# Mutational analysis of an antibody Fv against a retropepsin-like domain

The target was the retropepsins domain-containing protein from unclassified *Rhizobacter*. The binder was an antibody Fv; its residues carry the prefix H: (heavy chain) or L: (light chain) and are numbered sequentially along each chain, while target residues carry no prefix.

Target sequence: MSSRLSFQIVQDRPLIEVEVKPSLVFQQVFANNAPHLVPSTKQLFLVDTGATFCVIDEGLVANWRLPKNNPVIVGSGTQISAAGWRYDLSLKLQDSQGGSWIHSLVPVATVKPGHFGAEVFAGIIGMDIIKQAVFHLDGPSGSCSLTW

Starting design, the first parent: VH: EVQLQQSGPELVQPGASVKISCKTSGYTFTNNTMHWVKQSHGKSLEWIGGILPENGNTSYKQSFKDKATLTVDKSSSTAYMELNSLTSEDSAVYYCATQMFGYWGQGTLVTVSA VL: DILLTQSPAILSVSPGERVSFSCRASQSVSKFLHWFQQRINGSPRLLIEYASQLVSGIPSRFSGSGSGTDFTLTINSVESEDIADYYCQQFLKSPTTFGSGTKLEIK

Predicted structure:
């Protein structure tokens, strides 16, 4: 049985809701200190086949004070800062039908607060996740899906 | 700029209660745990507990479970700690601090007089 | 509860000297240890997170090292503004606990 998320093109972009938490490994360490105090935030992310890896607005997670991973070089044509700190995060992709797809440890690069400007999304789902699924985008109907 | 502004000093009698406020700005209050810490004169820091404002969930050090009550007001981005049944051993400076203790309030001196 | 023992209780050094603060945990805390500075009449200020990661805005003369049970905070050239108490904190095991503190004095 395959699993599926169904979502729509919004303002000409494939946007999906993502619940962001510290990585599952860090949640277990964090939980030993205060298990019901694990922070989270829900945001729209752009599903972007042109992105090598996932990206998030730094302002969403900076005050969680997670351990920083070594920086990575971000592609120069993406408007993402060249070298950025990475955080290990848990990304739960969700649709409106109650479907979800949980990635418990994703190295996510950060961009400066306000990088996405007036956009309704605050992060990018990159190929590191997309390549694990069949991504279907039907332009005429505006429907999108991720099947894995 | 992250700021945590605590209420002013309290001079109280034994058996009374006190409620300390911690008004915040410059960060997202709701998804950032607020911690409270006690520092007795000449002693180290002692964690009291924490609260996640988004859902109001709390965690307390066992010795403070019957002493302290943590609450928040999300609309004003303000955290509160109430200390009950005060004794001279509760005389201390009390701090609020953000997630992972990254930012601290200025402290609130509580003095319990005989 | 994990006990953090800081030694010595008082360090007295001249400006420009290198100084090291010791923090020893009663059991392993891996790298889940922070260092704080507290000046007289001031609030604690986070200096080093996760044993060795310098906090943004903290002078580069501060550094941290260690893992497990033995941790060190180092100031490579002490300045007069560094007069303060220094505390370590573990956050691997609930409840999070703080060390006994080391007072830095400048001659």
């Amino acid at each position: 049985m395959s699993s599926r998320l169904s979502f729509q093109i919004v303002q000409d972009r494939p946007l999906i809701e993502v619940e962001v938490k510290p990585s599952l490994v860090f949640q277990q360490v964090f939980a030993n200190n205060a298990p019901h105090l694990v922070p989270s935030t829900k945001q729209l992310f752009l599903v972007d086949t042109g992105a090598t890896f996932c990206v998030i607005d730094e302002g969403l997670v900076a005050n969680w004070r997670l351990p920083k991973n070594n920086p990575v070089i971000v592609g120069s044509g993406t408007q993402i800062s060249a070298a950025g700190w990475r955080y290990d995060l848990s990304l739960k992709l969700q649709d409106s039908q109650g479907g979800s797809w949980i990635h418990s440890l994703v190295p996510v690069a950060t961009v400066k607060p306000g990088h996405f400007g007036a956009e309704v999304f605050a992060g990018i789902i990159g190929m590191d996740i997309i390549k694990q699924a069949v991504f279907h985008l039907d332009g005429p109907s505006g429907s999108c899906s991720l099947t894995w | 700029e992250v700021q945590l502004q605590q209420s002013g000093p309290e001079l109280v009698q034994p058996g009374a209660s006190v409620k300390i406020s911690c008004k915040t700005s410059g960060y997202t209050f709701t998804n950032n745990t607020m911690h409270w810490v006690k520092q007795s004169h000449g002693k180290s820091l002692e964690w009291i507990g924490g609260i996640l404002p988004e859902n109001g969930n709390t965690s307390y050090k066992q010795s403070f479970k019957d002493k302290a009550t943590l609450t928040v007001d999300k609309s004003s981005s303000t955290a509160y700690m109430e200390l009950n049944s005060l004794t001279s051993e509760d005389s201390a400076v009390y701090y609020c601090a953000t997630q992972m203790f990254g930012y601290w309030g200025q402290g609130t001196l509580v003095t319990v007089s005989a | 509860d994990i006990l953090l023992t800081q030694s010595p209780a008082i360090l007295s050094v001249s400006p420009g000297e290198r100084v090291s603060f010791s923090c020893r945990a009663s059991q392993s805390v891996s790298k889940f240890l922070h260092w704080f500075q507290q000046r007289i009449n001031g609030s604690p200020r986070l200096l080093i997170e996760y044993a060795s990661q310098l906090v943004s805005g903290i002078p580069s003369r501060f550094s941290g090292s260690g893992s497990g049970t033995d941790f060190t905070l180092t100031i490579n050239s002490v300045e007069s503004e560094d007069i303060a108490d220094y505390y370590c904190q573990q956050f691997l095991k609930s409840p999070t606990t703080f060390g006994s503190g080391t007072k830095l004095e400048i001659k």

All structures and binding effects described here were inferred by computation; none was observed experimentally.

## Trial 1: H:G102E

The H:G102E variant was predicted to bind the target far worse than the parent. H:G102 sat in CDR-H3, where it only grazed R65 in a target loop. The glutamate packed against R65, and its negative charge should in principle have suited that arginine. Elsewhere, however, H:T33 lost its side-chain hydrogen bond to the backbone of L37, and H:Q99 no longer packed on W64. These losses may have outweighed the local gain, although the contacts do not fully explain so large a decline. The parent was retained.

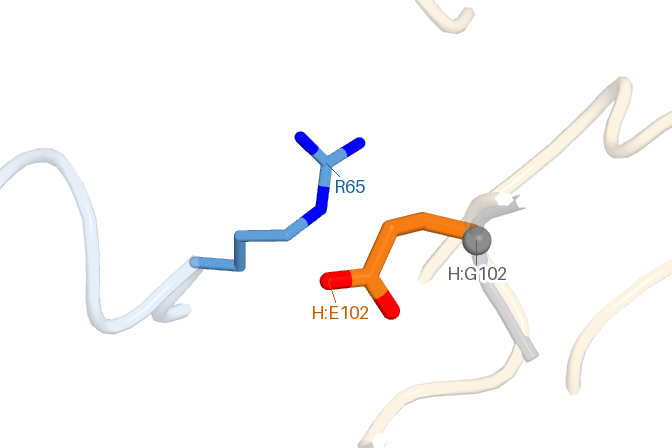
Close-up of H:G102E beside target residue R65, with the old side chain in gray, the new one in orange and the target in blue; the old binder is laid onto the new pose. These views use one predicted model apiece and draw its polar contacts as dashes; some don't hold up in repeat predictions, and the text doesn't count them.

## Trial 2: H:N32T, H:T58H and L:E49M

Owing to H:N32T, H:T58H and L:E49M together, the complex was predicted to weaken greatly. In the parent, the side chain of H:N32 in CDR-H1 hydrogen-bonded to the backbone of N63, the backbone of H:T58 in CDR-H2 hydrogen-bonded to H36, and L:E49, a framework residue, formed a salt bridge with R65. After mutation, H:T32 and H:H58 made only slight contact with those same target residues. L:M49 still packed on R65 but, being uncharged, could not replace the salt bridge. The loss of polar and charged contacts plausibly explains the decline, but the trial could not apportion it among the three mutations. None was carried forward.

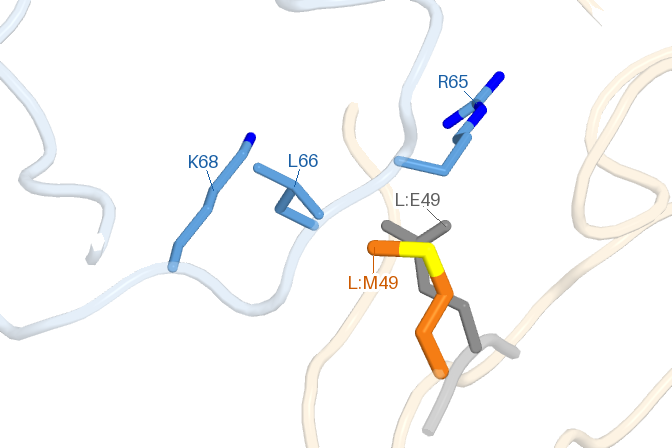
Close-up of L:E49M with target residues R65, L66 and K68.

## Trial 3: H:T28I, H:Q99L and L:Q53N

In terms of predicted binding, the combination of H:T28I, H:Q99L and L:Q53N was a long step backward from the parent. H:T28, in CDR-H1, had made no steady contact with the target. H:Q99, in CDR-H3, had packed on F30 and W64, and the side chain of L:Q53, in CDR-L2, had hydrogen-bonded to the backbone of K68. The variant could not be modelled reliably at these positions, so its new contacts cannot be read. One possible factor is that leucine lacks the polar amide of glutamine, while asparagine keeps the amide on a shorter side chain. The parent remained unchanged.

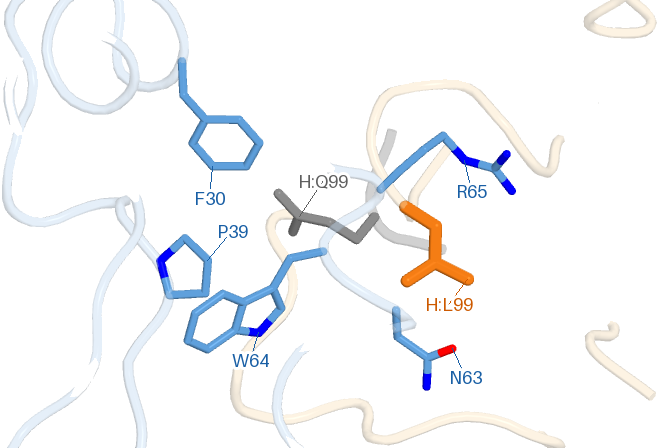
Close-up of H:Q99L with target residues F30, P39, N63, W64 and R65.

## Trial 4: H:N31R

H:N31R, applied to this binder, yielded a predicted looser binder of the target. In the parent, the backbone of H:N31 in CDR-H1 hydrogen-bonded to W64, on a target helix. The arginine lost that bond and made only glancing contact with P39 and S40 in a nearby loop. A new backbone hydrogen bond from L:L92 to N32 did not compensate. The long, charged side chain probably disturbed the local backbone arrangement that asparagine had allowed. The mutation was not retained.

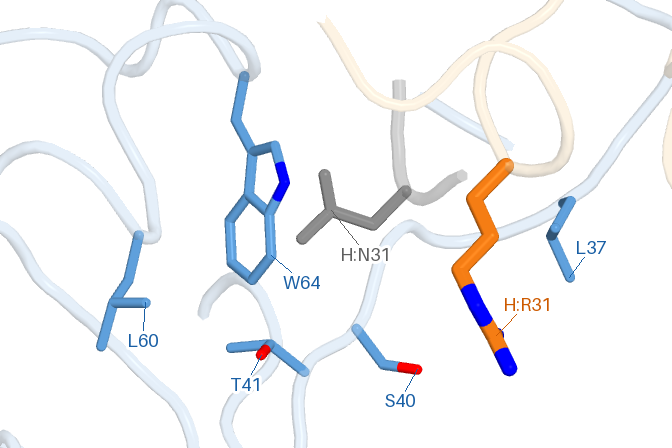
Close-up of H:N31R with target residues L37, S40, T41, L60 and W64.

## Trial 5: H:N32H

The H:N32H variant was predicted to bind the target worse than the parent. Here the neighbouring CDR-H1 position was tested alone. The asparagine side chain had hydrogen-bonded to the backbone of N63; the histidine packed against N63 without keeping that bond. Histidine is polar but larger and differently shaped, so the likely cost was the exchange of a specific polar contact for a less specific one. The parent kept H:N32.

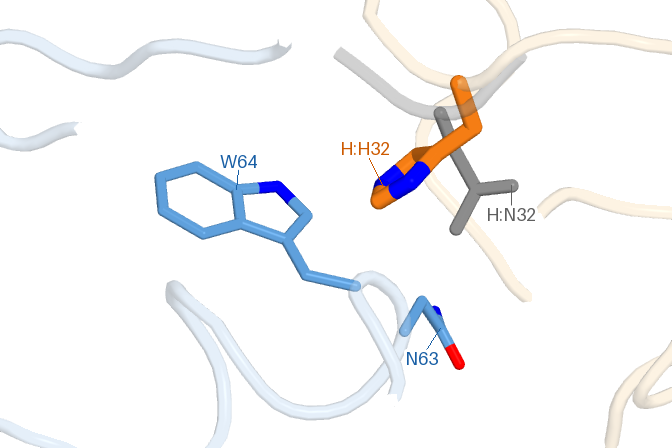
Close-up of H:N32H with target residues N63 and W64.

## Trial 6: H:N32Y, H:T33F and L:E49S

Owing to H:N32Y, H:T33F and L:E49S together, the complex was predicted to weaken greatly. The parent side chains had provided hydrogen bonds from H:N32 to the backbone of N63 and from H:T33 to the backbone of L37, as well as the salt bridge from L:E49 to R65. The modelled positions of all three replacements were uncertain, so their contacts cannot be described. Two bulky aromatic residues side by side in CDR-H1 may have been difficult to accommodate, and serine carries no charge to pair with R65. The separate contributions remain unknown, and the parent stood.

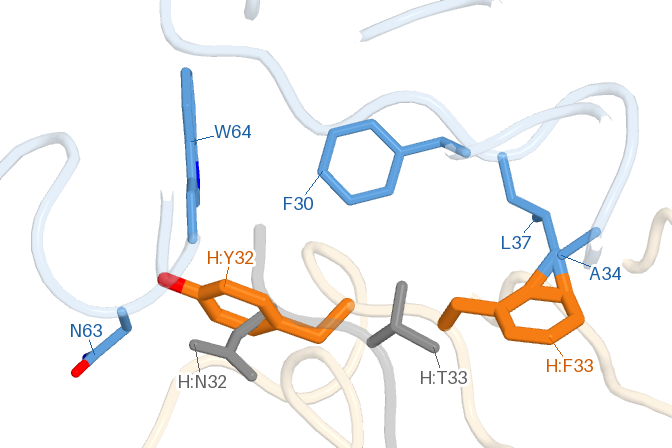
Close-up of H:N32Y and H:T33F with target residues F30, A34, L37, N63 and W64.

## Trial 7: H:N31D, H:L52I and L:S94T

In terms of predicted binding, the combination of H:N31D, H:L52I and L:S94T was a step backward from the parent. H:D31 lost the backbone hydrogen bond to W64 and made only weak contact with P39, S40, T41 and W64. In CDR-H2, H:I52 packed on L37 just as H:L52 had. In CDR-L3, L:S94 had packed on N32 and N33; L:T94 formed hydrogen bonds along N32, N33 and A34 and still packed on N33. Those apparent gains did not rescue the variant. The loss at H:N31 is the most visible candidate cause, but the trial did not isolate it. All three mutations were set aside.

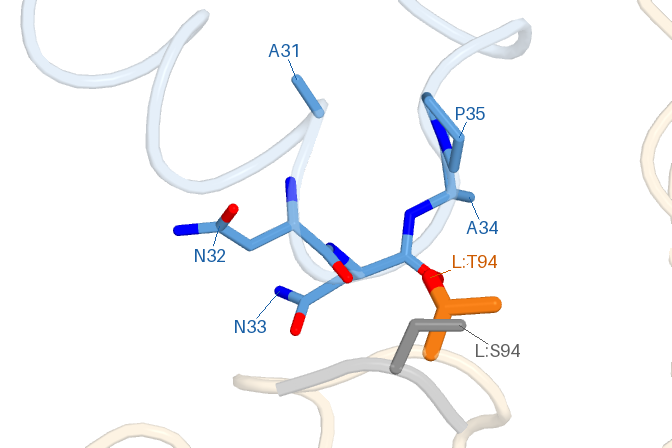
Close-up of L:S94T with target residues A31, N32, N33, A34 and P35.

## Trial 8: H:N32T, L:F32W and L:Y50P

H:N32T, L:F32W and L:Y50P, applied together to this binder, yielded a predicted far looser binder of the target. In the parent, L:F32 in CDR-L1 had packed on F26 and V29 of a target helix. L:Y50 in CDR-L2 had packed on F26, L66 and P67, and its side chain had hydrogen-bonded to the backbone of R65. The side chain of H:N32 had hydrogen-bonded to the backbone of N63. None of the replacements was placed with confidence. Proline has neither the aromatic ring nor the hydroxyl of tyrosine, which may have contributed, but the mutations cannot be separated here. The parent was unchanged.

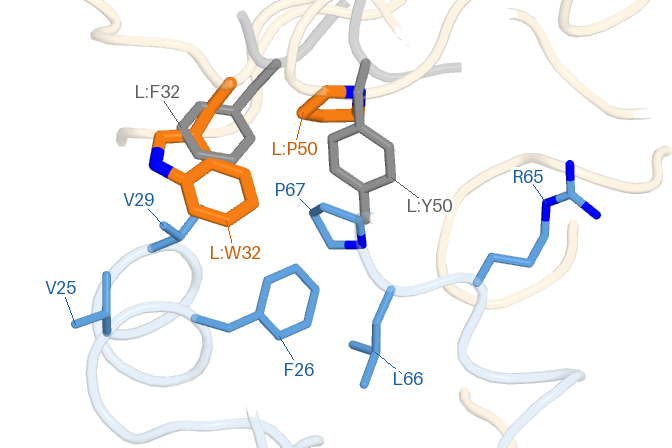
Close-up of L:F32W and L:Y50P with target residues V25, F26, V29, R65, L66 and P67.

## Trial 9: L:T96S

The L:T96S variant was predicted to bind the target about as well as the parent. L:T96 lay in CDR-L3 and made only marginal contact with N33, in a target loop; L:S96 did the same. Serine keeps the hydroxyl of threonine and drops a methyl group, a small change at a position that contributed little, which probably accounts for the near-equivalence. With no gain to carry forward, the parent kept threonine.

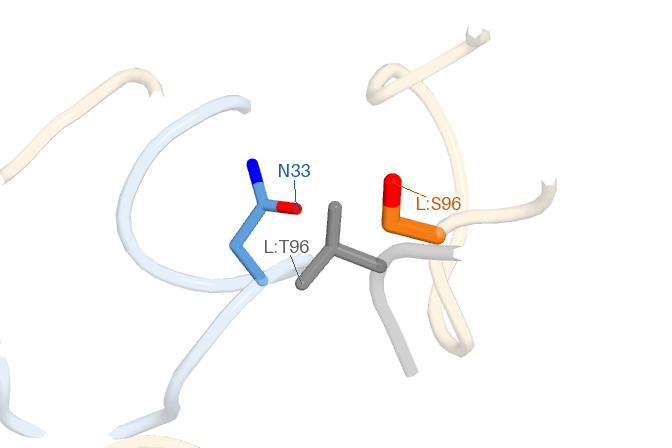
Close-up of L:T96S with target residue N33.

## Trial 10: H:N31T

Owing to H:N31T, the complex was predicted to weaken. The backbone hydrogen bond from H:N31 to W64 disappeared again, and the threonine made only slight contact with P39, S40 and W64. L:Y50 gained packing on R65, without offsetting the decline. Threonine is uncharged and similar in size to asparagine, so charge or bulk alone is unlikely to explain the sensitivity of this position; loss of the backbone bond is the more consistent inference. The parent kept H:N31.

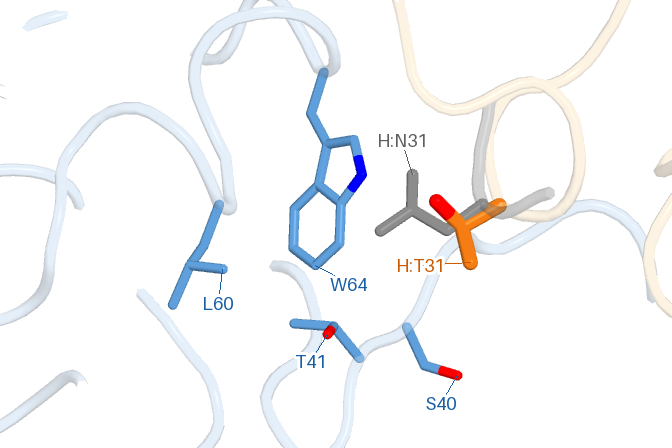
Close-up of H:N31T with target residues S40, T41, L60 and W64.

## Trial 11: H:T33I

In terms of predicted binding, H:T33I was an improvement over the parent. The threonine side chain had hydrogen-bonded to the backbone of L37. The isoleucine gave up that bond and packed on L37 instead, while the side chain of H:N57 in CDR-H2 gained a hydrogen bond to the backbone of H36. A greasy, branched side chain plausibly suited the hydrophobic surface of L37 better than a small polar one. H:T33I was carried forward, and the design bearing it became the parent.

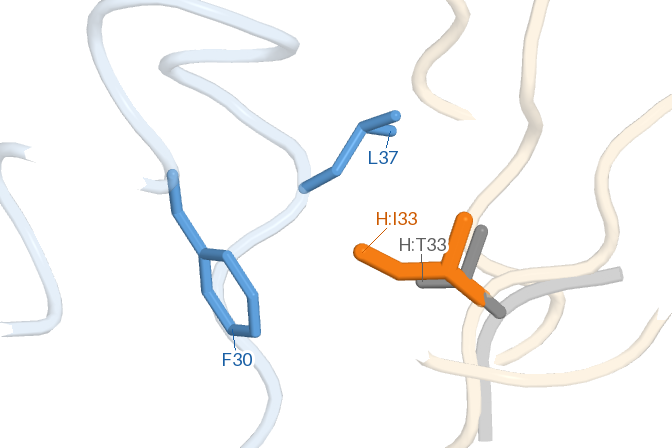
Close-up of H:T33I with target residues F30 and L37.

## Trial 12: L:F32W

L:F32W, applied to this binder, yielded a predicted binder about equivalent to the parent. L:F32 in the current parent packed on V29; the tryptophan packed on both F26 and V29, and L:F91 in CDR-L3 also gained packing on V29. The larger aromatic surface was evidently tolerated, but the contacts do not show why the added packing brought no clear gain. The mutation was not retained at this stage.

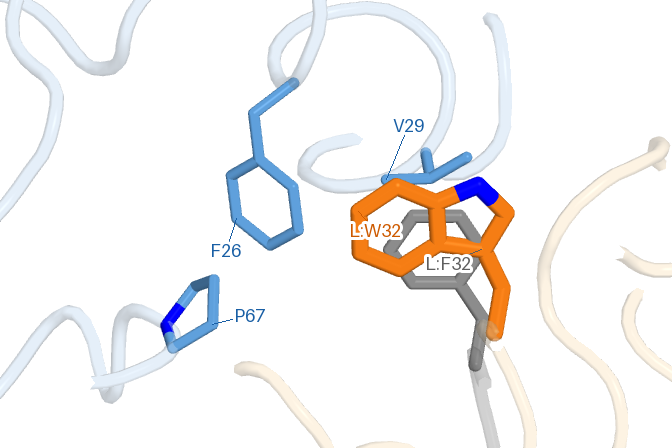
Close-up of L:F32W with target residues F26, V29 and P67.

## Trial 13: L:F32W, L:S52N and L:K93G

The L:F32W, L:S52N and L:K93G triple variant was predicted to bind the target better than the parent. L:W32 now packed on F26, V29 and P67. L:N52, in CDR-L2, made no steady contact with the target, as was true of L:S52, and L:G93, in CDR-L3, only skimmed N32 and N33, as L:K93 had. H:N32 gained packing on N63, while L:S94 lost its packing on N33. Because L:F32W alone had made little difference, the benefit may have depended on its companions or on the combination, with removal of the bulky, charged lysine one possible factor. All three mutations joined H:T33I in the new parent.

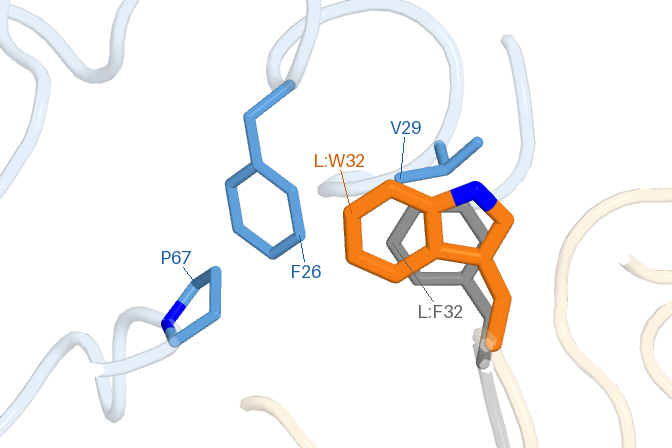
Close-up of L:F32W, as placed in the triple variant, with target residues F26, V29 and P67.

## Trial 14: L:T96A

Owing to L:T96A, the complex was predicted to stay about as strong as before. In the current parent, L:T96 packed on N32 and its backbone hydrogen-bonded to N32; the backbone of L:A96 bonded to N33 instead. Other contacts were exchanged too: H:Q99 gained a side-chain hydrogen bond to the backbone of W64, while the backbone of H:T58 lost its bond to H36. Such compensation may explain the balance, and suggests that the threonine hydroxyl was not essential. The parent kept threonine.

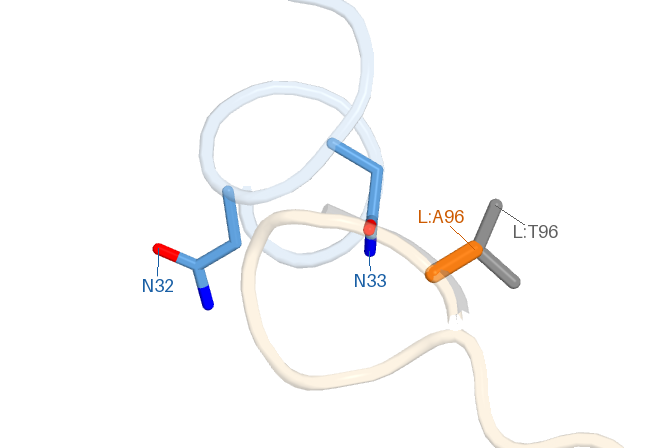
Close-up of L:T96A with target residues N32 and N33.

## Trial 15: H:Y27G

In terms of predicted binding, H:Y27G was an improvement over the parent. H:Y27, in CDR-H1, had only brushed N63, and the glycine made no steady contact at all. Nearby, the backbone of H:N31 gained a hydrogen bond to N63, H:N31 packed on W64, and H:N32 packed on F30. In exchange, H:N32 lost its packing on N63, and H:Q99 lost its packing on F30 and W64. Removing a large side chain that contributed little may have let the rest of CDR-H1 settle more closely. H:Y27G was carried forward.

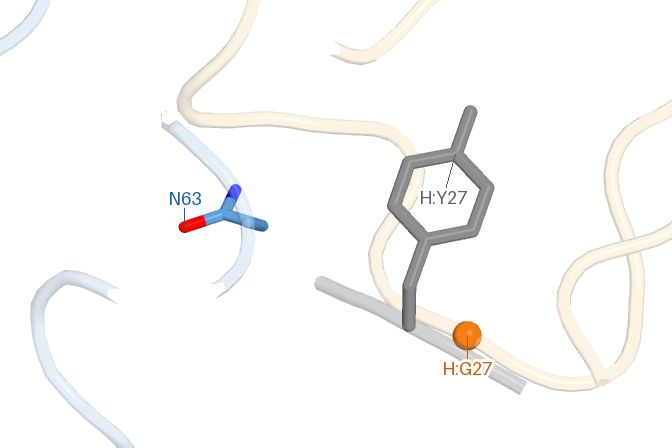
Close-up of H:Y27G with target residue N63.

## The final design

The overall best design combined H:Y27G, H:T33I, L:F32W, L:S52N and L:K93G, and was predicted to bind far better than the starting design.

Final design: VH: EVQLQQSGPELVQPGASVKISCKTSGGTFTNNIMHWVKQSHGKSLEWIGGILPENGNTSYKQSFKDKATLTVDKSSSTAYMELNSLTSEDSAVYYCATQMFGYWGQGTLVTVSA VL: DILLTQSPAILSVSPGERVSFSCRASQSVSKWLHWFQQRINGSPRLLIEYANQLVSGIPSRFSGSGSGTDFTLTINSVESEDIADYYCQQFLGSPTTFGSGTKLEIK

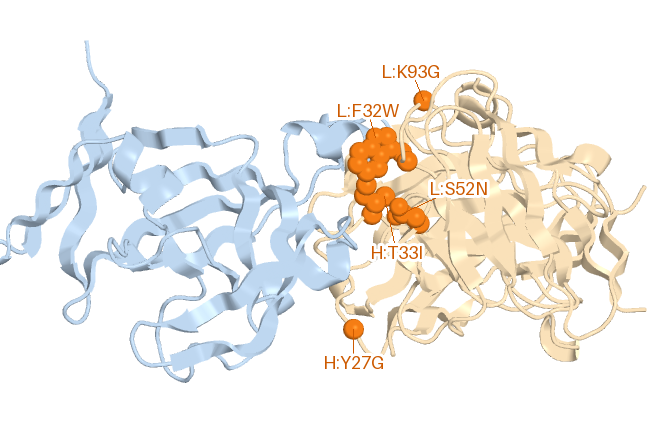
The whole final complex, with the target in pale blue, the binder in pale orange and the side chains that differ from the start shown as orange spheres.

## What this target favours in a binder

The predictions favour a CDR-H1 that is compact at H:27, asparagine at H:31 and H:32, and hydrophobic at H:33. At H:31, arginine and threonine were each unfavourable alone, and aspartate appeared in a weaker combination; all lost the backbone bond to W64. At H:32, histidine was unfavourable alone, while threonine and tyrosine appeared only in much weaker combinations, so the amide that reaches the backbone of N63 is best kept. At H:33, isoleucine suited L37, whereas phenylalanine was tested only in a poor combination and remains unresolved.

On the light chain, the predictions favour a broad aromatic residue at L:32 against F26, V29 and P67, though its benefit appeared only alongside L:S52N and L:K93G. Retaining L:E49, whose acid pairs with R65, and L:Y50, which combines aromatic packing with a hydrogen bond, is prudent; their replacements fared badly, but never in isolation. L:96 tolerated small side chains. In CDR-H3, glutamate at H:102 is best avoided despite the nearby arginine: a matching charge did not guarantee a better predicted complex.